The surface this nanobody covers, on a ketosteroid isomerase-related protein from Pseudomonadota, is largely helical. It takes in the start of the target's chain, its first helix, part of a neighbouring helix and a loop near the far end of the sequence.

Target: MSETHKTILQKANAAITQGDCEGFLAFCTDDTQWNFVGDRTLSGKQAVREWMATAYKEPPRFEVHRLIADGDFLSAVGEITLKDEAGKTARHAYCDVWRFRDGKLAELQAFVVEARLEGDAPARQG

Starting binder: DVQLVESGGGLVQPGGSLRLSCAASESISSDDIMAWYRQGPGEQRELVAVILDGGSTAYADSVKGRFTISRDNAKNMVYLLMSNLRPEDTAVYYCNRIADDPWGQGTQVTVSS

Structure prediction before any mutation:
């Protein structure tokens, strides 16, 4: 199933790059649950659809650097670039841990961090 | 809208074989991931076999070595050849595209002596 899960995610991502959010959702279970760690949890396709309508006003640009599959889990590691309401582009590093159920995307744990320039981290106690 | 109709189920003795068919109302894209699922009495529907757009296949552990999924895009058909059937294979079997939410009626397979 590991190769199958990679192929499914790749097809779902292709829908997003074409601006087809419903095409991505077709690969999700009806009860899909997305946890953006440290931000919010979205429960069910309708919640995800509403979030996408806001977050993906334009199709995001993203690059997948690694796919790591084991059992029901697939981790996708890469970068994603989004525009905000003011048109400002922001780059993020991400790690999405997907759990599949019966060939569909059932759960997401998303770790999304803003990309930082070298040396920009605040000084920290030694 | 593609309609998928399952057939070929029936009553079979343990150790027997059946070939299930899935007919599509329109051409199935060679890019579609096609799958067979089953739902036993009182159980949740589970994925048993998939065939990818490149022709690669994968199976649930419970059916590996006994079931074979195949497709004939010219005939708009997907098949599941089931061999060495066991009572625990008793279920309603469904065909679907991975990214297609609507379910057909399925076809009943009953394995009993």

All structures and binding outcomes here come from computational prediction, and none from an assay. Residues are numbered sequentially along each chain, without an antibody numbering scheme. Each candidate carries substitutions in the binder and is compared with the parent, the best design up to that point.

Does D53P weaken the interaction between binder and target?

Prediction: No, the interaction tightens. In CDR2, D53 forms a salt bridge with target K11, whereas proline only grazes target T7. The contacts alone do not explain the gain, though proline may steady the loop, and an exposed salt bridge can be worth little in water. D53P is carried forward.

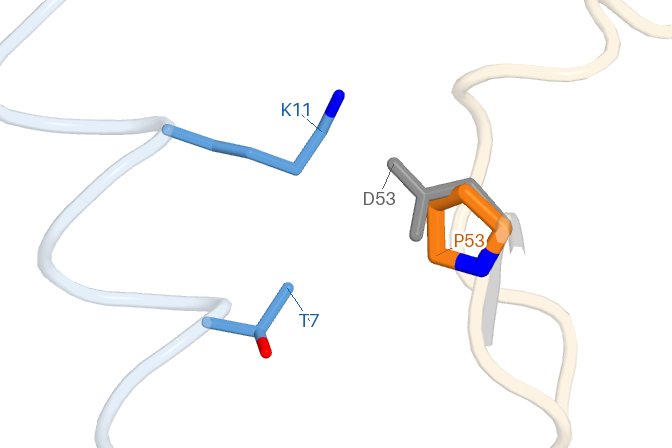
D53P beside target T7 and K11, with the old side chain gray, the new one orange and target residues blue. Only one of the repeated predictions is pictured each time, with dashes for its possible hydrogen bonds; the description keeps to bonds found in a majority of the models.

Is A99V expected to increase affinity for the target?

Prediction: No; a large decrease is expected. A99 in CDR3 rests against target F27, and with valine the binder has no reliable placement. Valine branches right next to the backbone, which may crowd this spot. The parent stays.

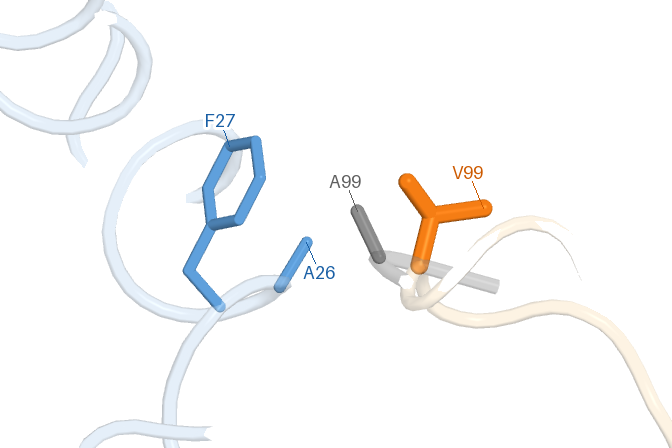
A99V laid onto the parent's pose, with target A26 and F27.

Is binding diminished in the I33Y variant?

Prediction: Yes, greatly. I33 in CDR1 lies against T7, I8 and K11 on the target's first helix. The tyrosine variant finds no convincing pose, suggesting that a long, rigid ring fits poorly where an aliphatic side chain sits comfortably. Isoleucine is kept.

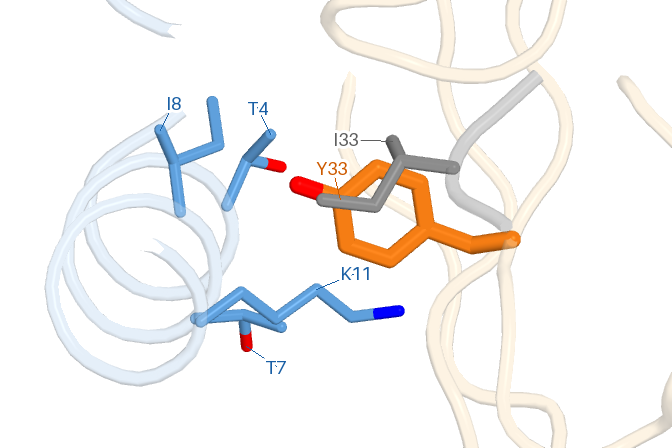
I33Y with target T4, T7, I8 and K11.

Does A58F weaken the interaction?

Prediction: Yes, it does. A58 in CDR2 touches target M1, and phenylalanine reaches both M1 and E3. The extra contact brings no benefit, perhaps because a nonpolar ring offers little to the acidic, polar start of this helix. The substitution is dropped.

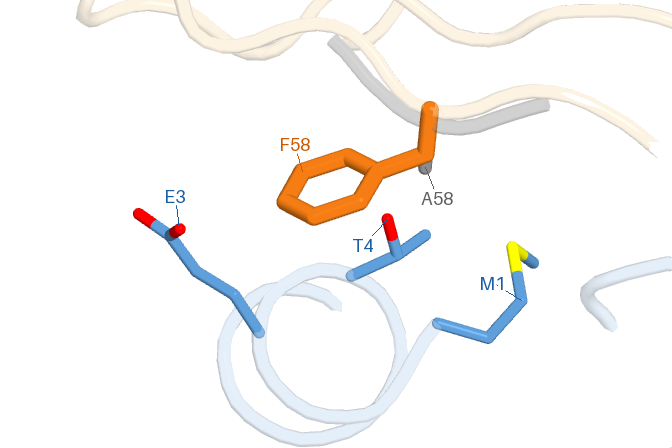
A58F with target M1, E3 and T4.

Is L52Y/I98P/D101K expected to raise affinity?

Prediction: No; a steep fall is expected, and the pose becomes uncertain. In the parent, L52 in CDR2 covers target E3, T4 and T7, while I98 in CDR3 meets target I8 and F27. D101, also in CDR3, has no stable partner. The candidate disturbs both packing sites and reverses a charge, so no single cause can be assigned. The parent is unchanged.

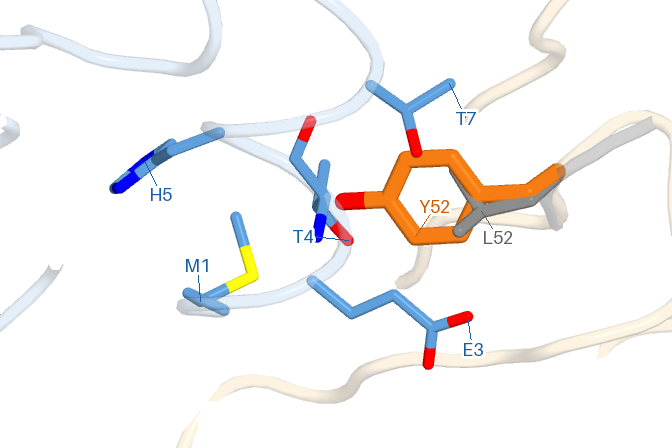
L52Y laid onto the parent's pose, with target M1, E3, T4, H5 and T7.

Is binding diminished in the D31Y/P53N/S56R variant?

Prediction: Yes, severely. The parent's D31 in CDR1 has a backbone hydrogen bond with target K11, while P53 and S56 in CDR2 only brush target T7 and E3, respectively. Arginine might seem a natural partner for E3, but the variant cannot be placed reliably, and the three effects cannot be separated. None is kept.

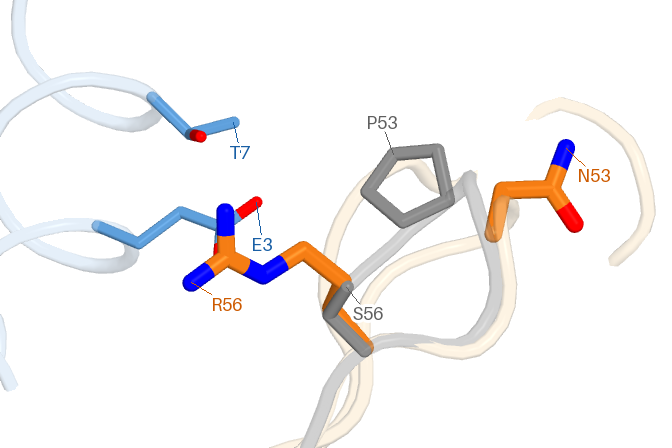
S56R and P53N laid onto the parent's pose, with target E3 and T7.

Does S56D weaken the interaction?

Prediction: Yes, it weakens it. Serine makes glancing contact with target E3, and aspartate holds no lasting contact with the target. Repulsion between the two acidic side chains is a plausible reason. Serine stays.

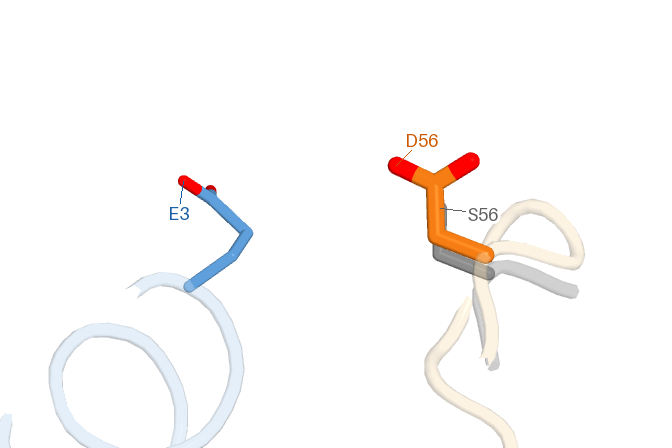
S56D with target E3.

Is I33L/A99P/D101E expected to increase affinity?

Prediction: Yes, an increase is expected. L33 keeps isoleucine's contacts with target T7, I8 and K11. P99 touches target A26 as well as F27, its compact ring apparently fitting where branched valine does not. E101, longer than the unpartnered aspartate, forms a salt bridge with target K104.

Elsewhere, the binder's framework Y37 now meets target D102, and its L47 and V50 meet target M1, suggesting a small resettling of the whole interface. The credit belongs to the set, and all three substitutions enter the parent.

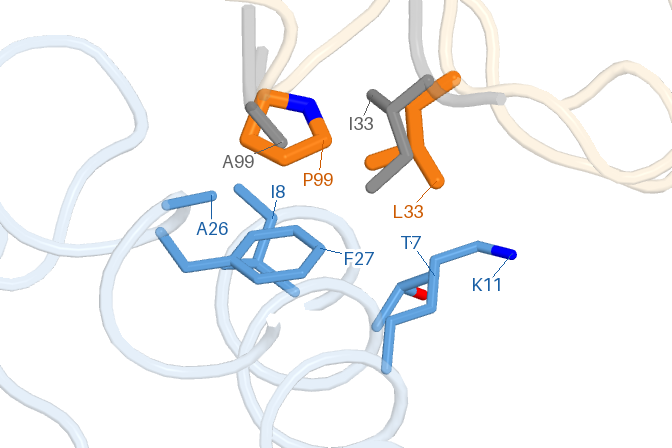
I33L and A99P with target T7, I8, K11, A26 and F27.

Is binding diminished in the L52F variant?

Prediction: Yes, sharply. L52 sits against target E3 and T4, and phenylalanine leaves the binder without a dependable pose. Both side chains are hydrophobic, so the trouble is probably the size and flat shape of the ring. Leucine remains.

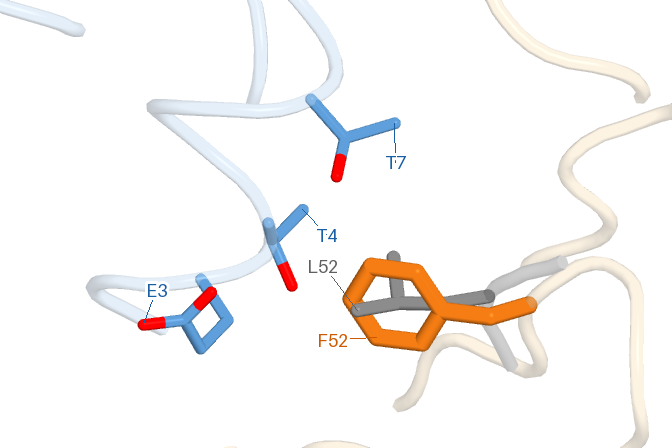
L52F with target E3, T4 and T7.

Does L33E/V50N/I98Q weaken the interaction?

Prediction: Yes, drastically, and no credible pose emerges. In the parent, L33 contacts target T7, I8 and K11, V50 in CDR2 contacts M1 and T4, and I98 contacts I8 and F27. Making all three polar probably strips away much of the hydrophobic centre of the interface, though each one's share is unknown. The parent stands.

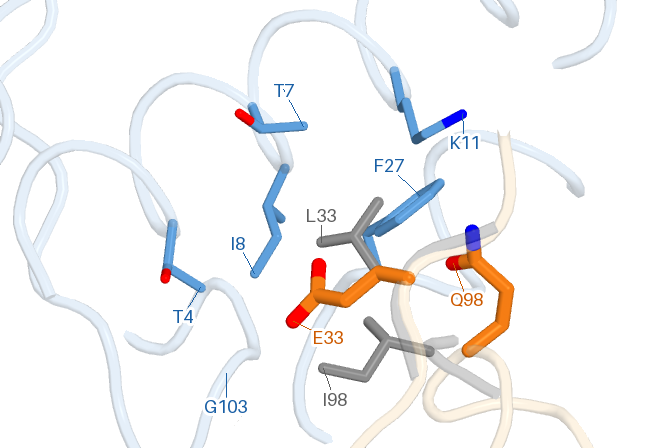
L33E and I98Q laid onto the parent's pose, with target T4, T7, I8, K11, F27 and G103.

Is Y59H expected to increase affinity?

Prediction: No; little or no change is expected. Tyrosine and histidine at this CDR2 position both merely skim target M1, so the side chain seems to contribute little. The parent keeps tyrosine.

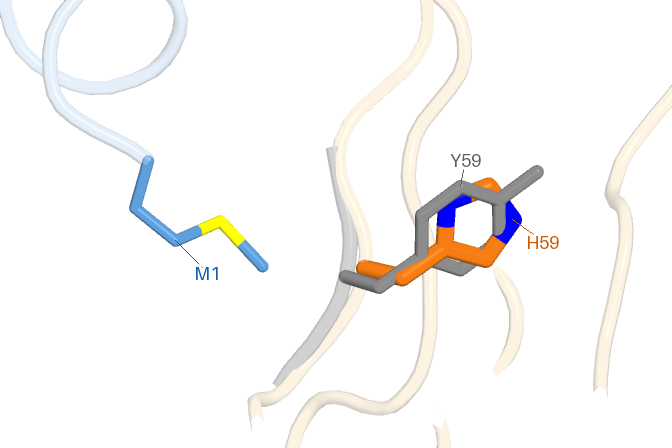
Y59H with target M1.

Is binding diminished in the A58Y/P99L/E101D variant?

Prediction: Yes, heavily, with no trustworthy pose. The parent has A58 against target M1, P99 against A26 and F27, and E101 paired with K104. The bulkier residues recall the setbacks with A58F and A99V, and the shorter acid may fall short of K104, but this candidate isolates none of these effects. It is set aside.

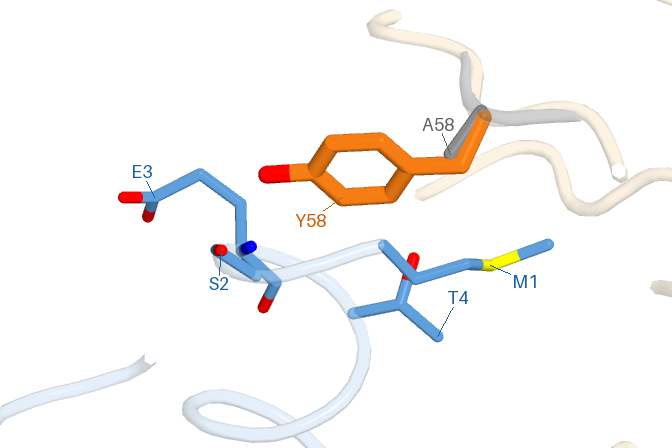
A58Y laid onto the parent's pose, with target M1, S2, E3 and T4.

Does A58E weaken the interaction?

Prediction: No, the interaction grows stronger. Alanine touches only target M1. Glutamate lies against M1 and E3, hydrogen bonds to the backbone of S2, E3 and T4, and makes a further hydrogen bond to T4.

The first turn of a helix has backbone NH groups with no partners inside the helix, and it carries a partial positive charge. A carboxylate suits both features, so E58 probably caps the target's helix, a benefit that seems to outweigh having acidic E3 nearby. A58E joins the parent.

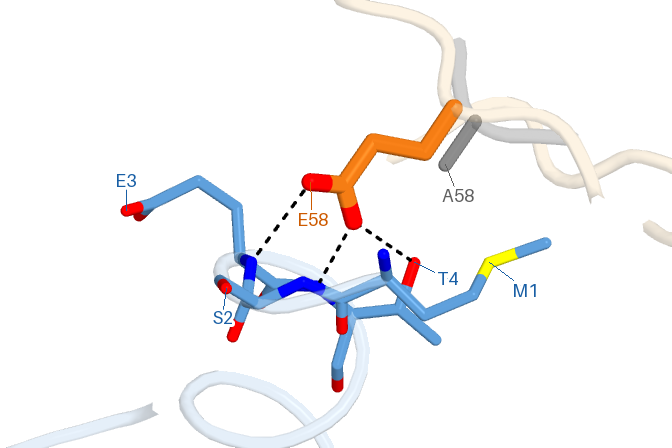
A58E with target M1, S2, E3 and T4.

Is E58Y expected to raise affinity?

Prediction: No; a large drop is expected. Tyrosine still touches target M1 and E3, but glutamate's hydrogen bonds to S2, E3 and T4 are gone. Binder V50 also loses target M1, and P53 loses T7, and a new salt bridge from E101 to target K45 does not compensate. Together with A58F, this suggests that position 58 rewards capping rather than bulk. Glutamate is retained.

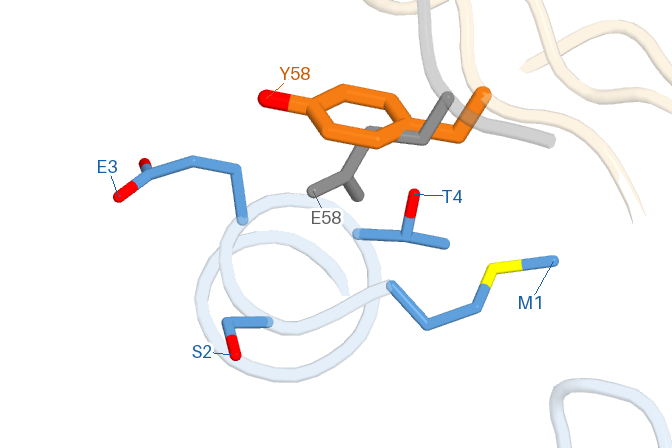
E58Y with target M1, S2, E3 and T4.

Is binding diminished in the V50Q variant?

Prediction: Yes, markedly. Glutamine keeps valine's contacts with target M1 and T4 and even adds a hydrogen bond to T4. However, binder L33 loses target T7 and K11, and L47 loses its backbone hydrogen bond with target D102. The longer, polar side chain probably nudges the binder out of its seat. Valine stays.

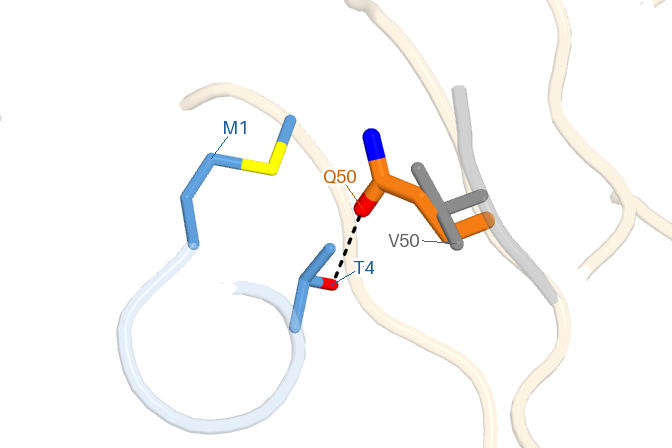
V50Q with target M1 and T4.

Does Y59P weaken the interaction?

Prediction: No, the interaction is essentially unaffected. Proline, like tyrosine, has only marginal contact with target M1. That such different residues are tolerated again suggests that the target asks little of this side chain. The parent is unchanged.

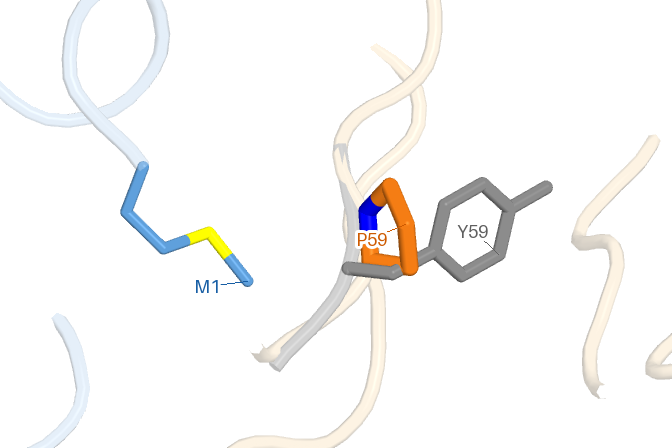
Y59P with target M1.

Is L52Y on its own expected to increase affinity?

Prediction: No; a large decrease is expected. Tyrosine keeps leucine's contacts with target E3 and T4, reaches T7, and hydrogen bonds to T4 and to the backbone of E3 and T4. Binder P53 meanwhile loses T7. These contacts do not explain so large a loss, but the result with phenylalanine also points to a poor fit for aromatic rings here. Leucine is kept.

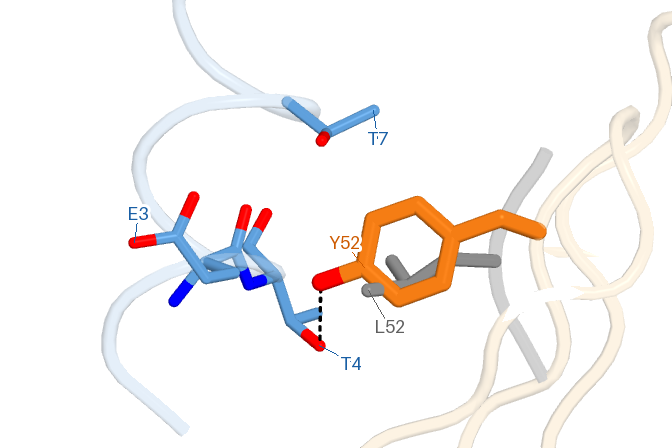
L52Y with target E3, T4 and T7.

The best design overall is therefore the A58E candidate, which differs from the start by I33L/D53P/A58E/A99P/D101E. It is predicted to bind far better than the starting nanobody, and its interface is modelled with confidence.

Final binder: DVQLVESGGGLVQPGGSLRLSCAASESISSDDLMAWYRQGPGEQRELVAVILPGGSTEYADSVKGRFTISRDNAKNMVYLLMSNLRPEDTAVYYCNRIPDEPWGQGTQVTVSS

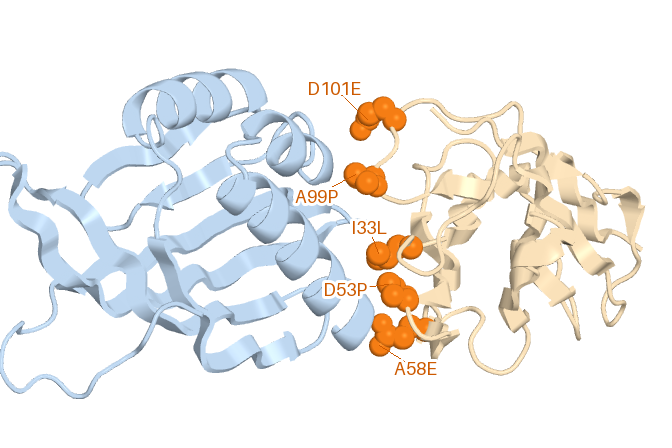
The whole final complex, with the target pale blue, the binder pale orange and the side chains that differ from the start as orange spheres.

What, then, does this target want from a binder? The predictions favor a close-fitting aliphatic centre. That means leucine or isoleucine at binder position 33 against target T7, I8 and K11, valine at 50 against M1 and T4, and leucine at 52 against E3 and T4. In CDR3, they favor isoleucine at 98 against target I8 and F27, and a compact proline or alanine at 99 beside A26 and F27. Proline at 53 is preferred to aspartate, despite the lost salt bridge.

Around that centre, the predictions favor glutamate at 58, bonded to the start of the target's first helix. Glutamate at 101 pairs with target K104, although its benefit is seen only in combination. Binder D31 keeps a backbone hydrogen bond with target K11, and framework Y37 and L47 hold target D102. Position 59 accepts both replacements tried.

The predictions disfavor aromatic rings at 33, 52 and 58, valine at 99, aspartate at 56 near target E3, and polar replacements in the hydrophobic centre. Added hydrogen bonds accompany a predicted gain at 58 but large losses at 50 and 52, so a new bond appears to help only when the side chain making it also fits.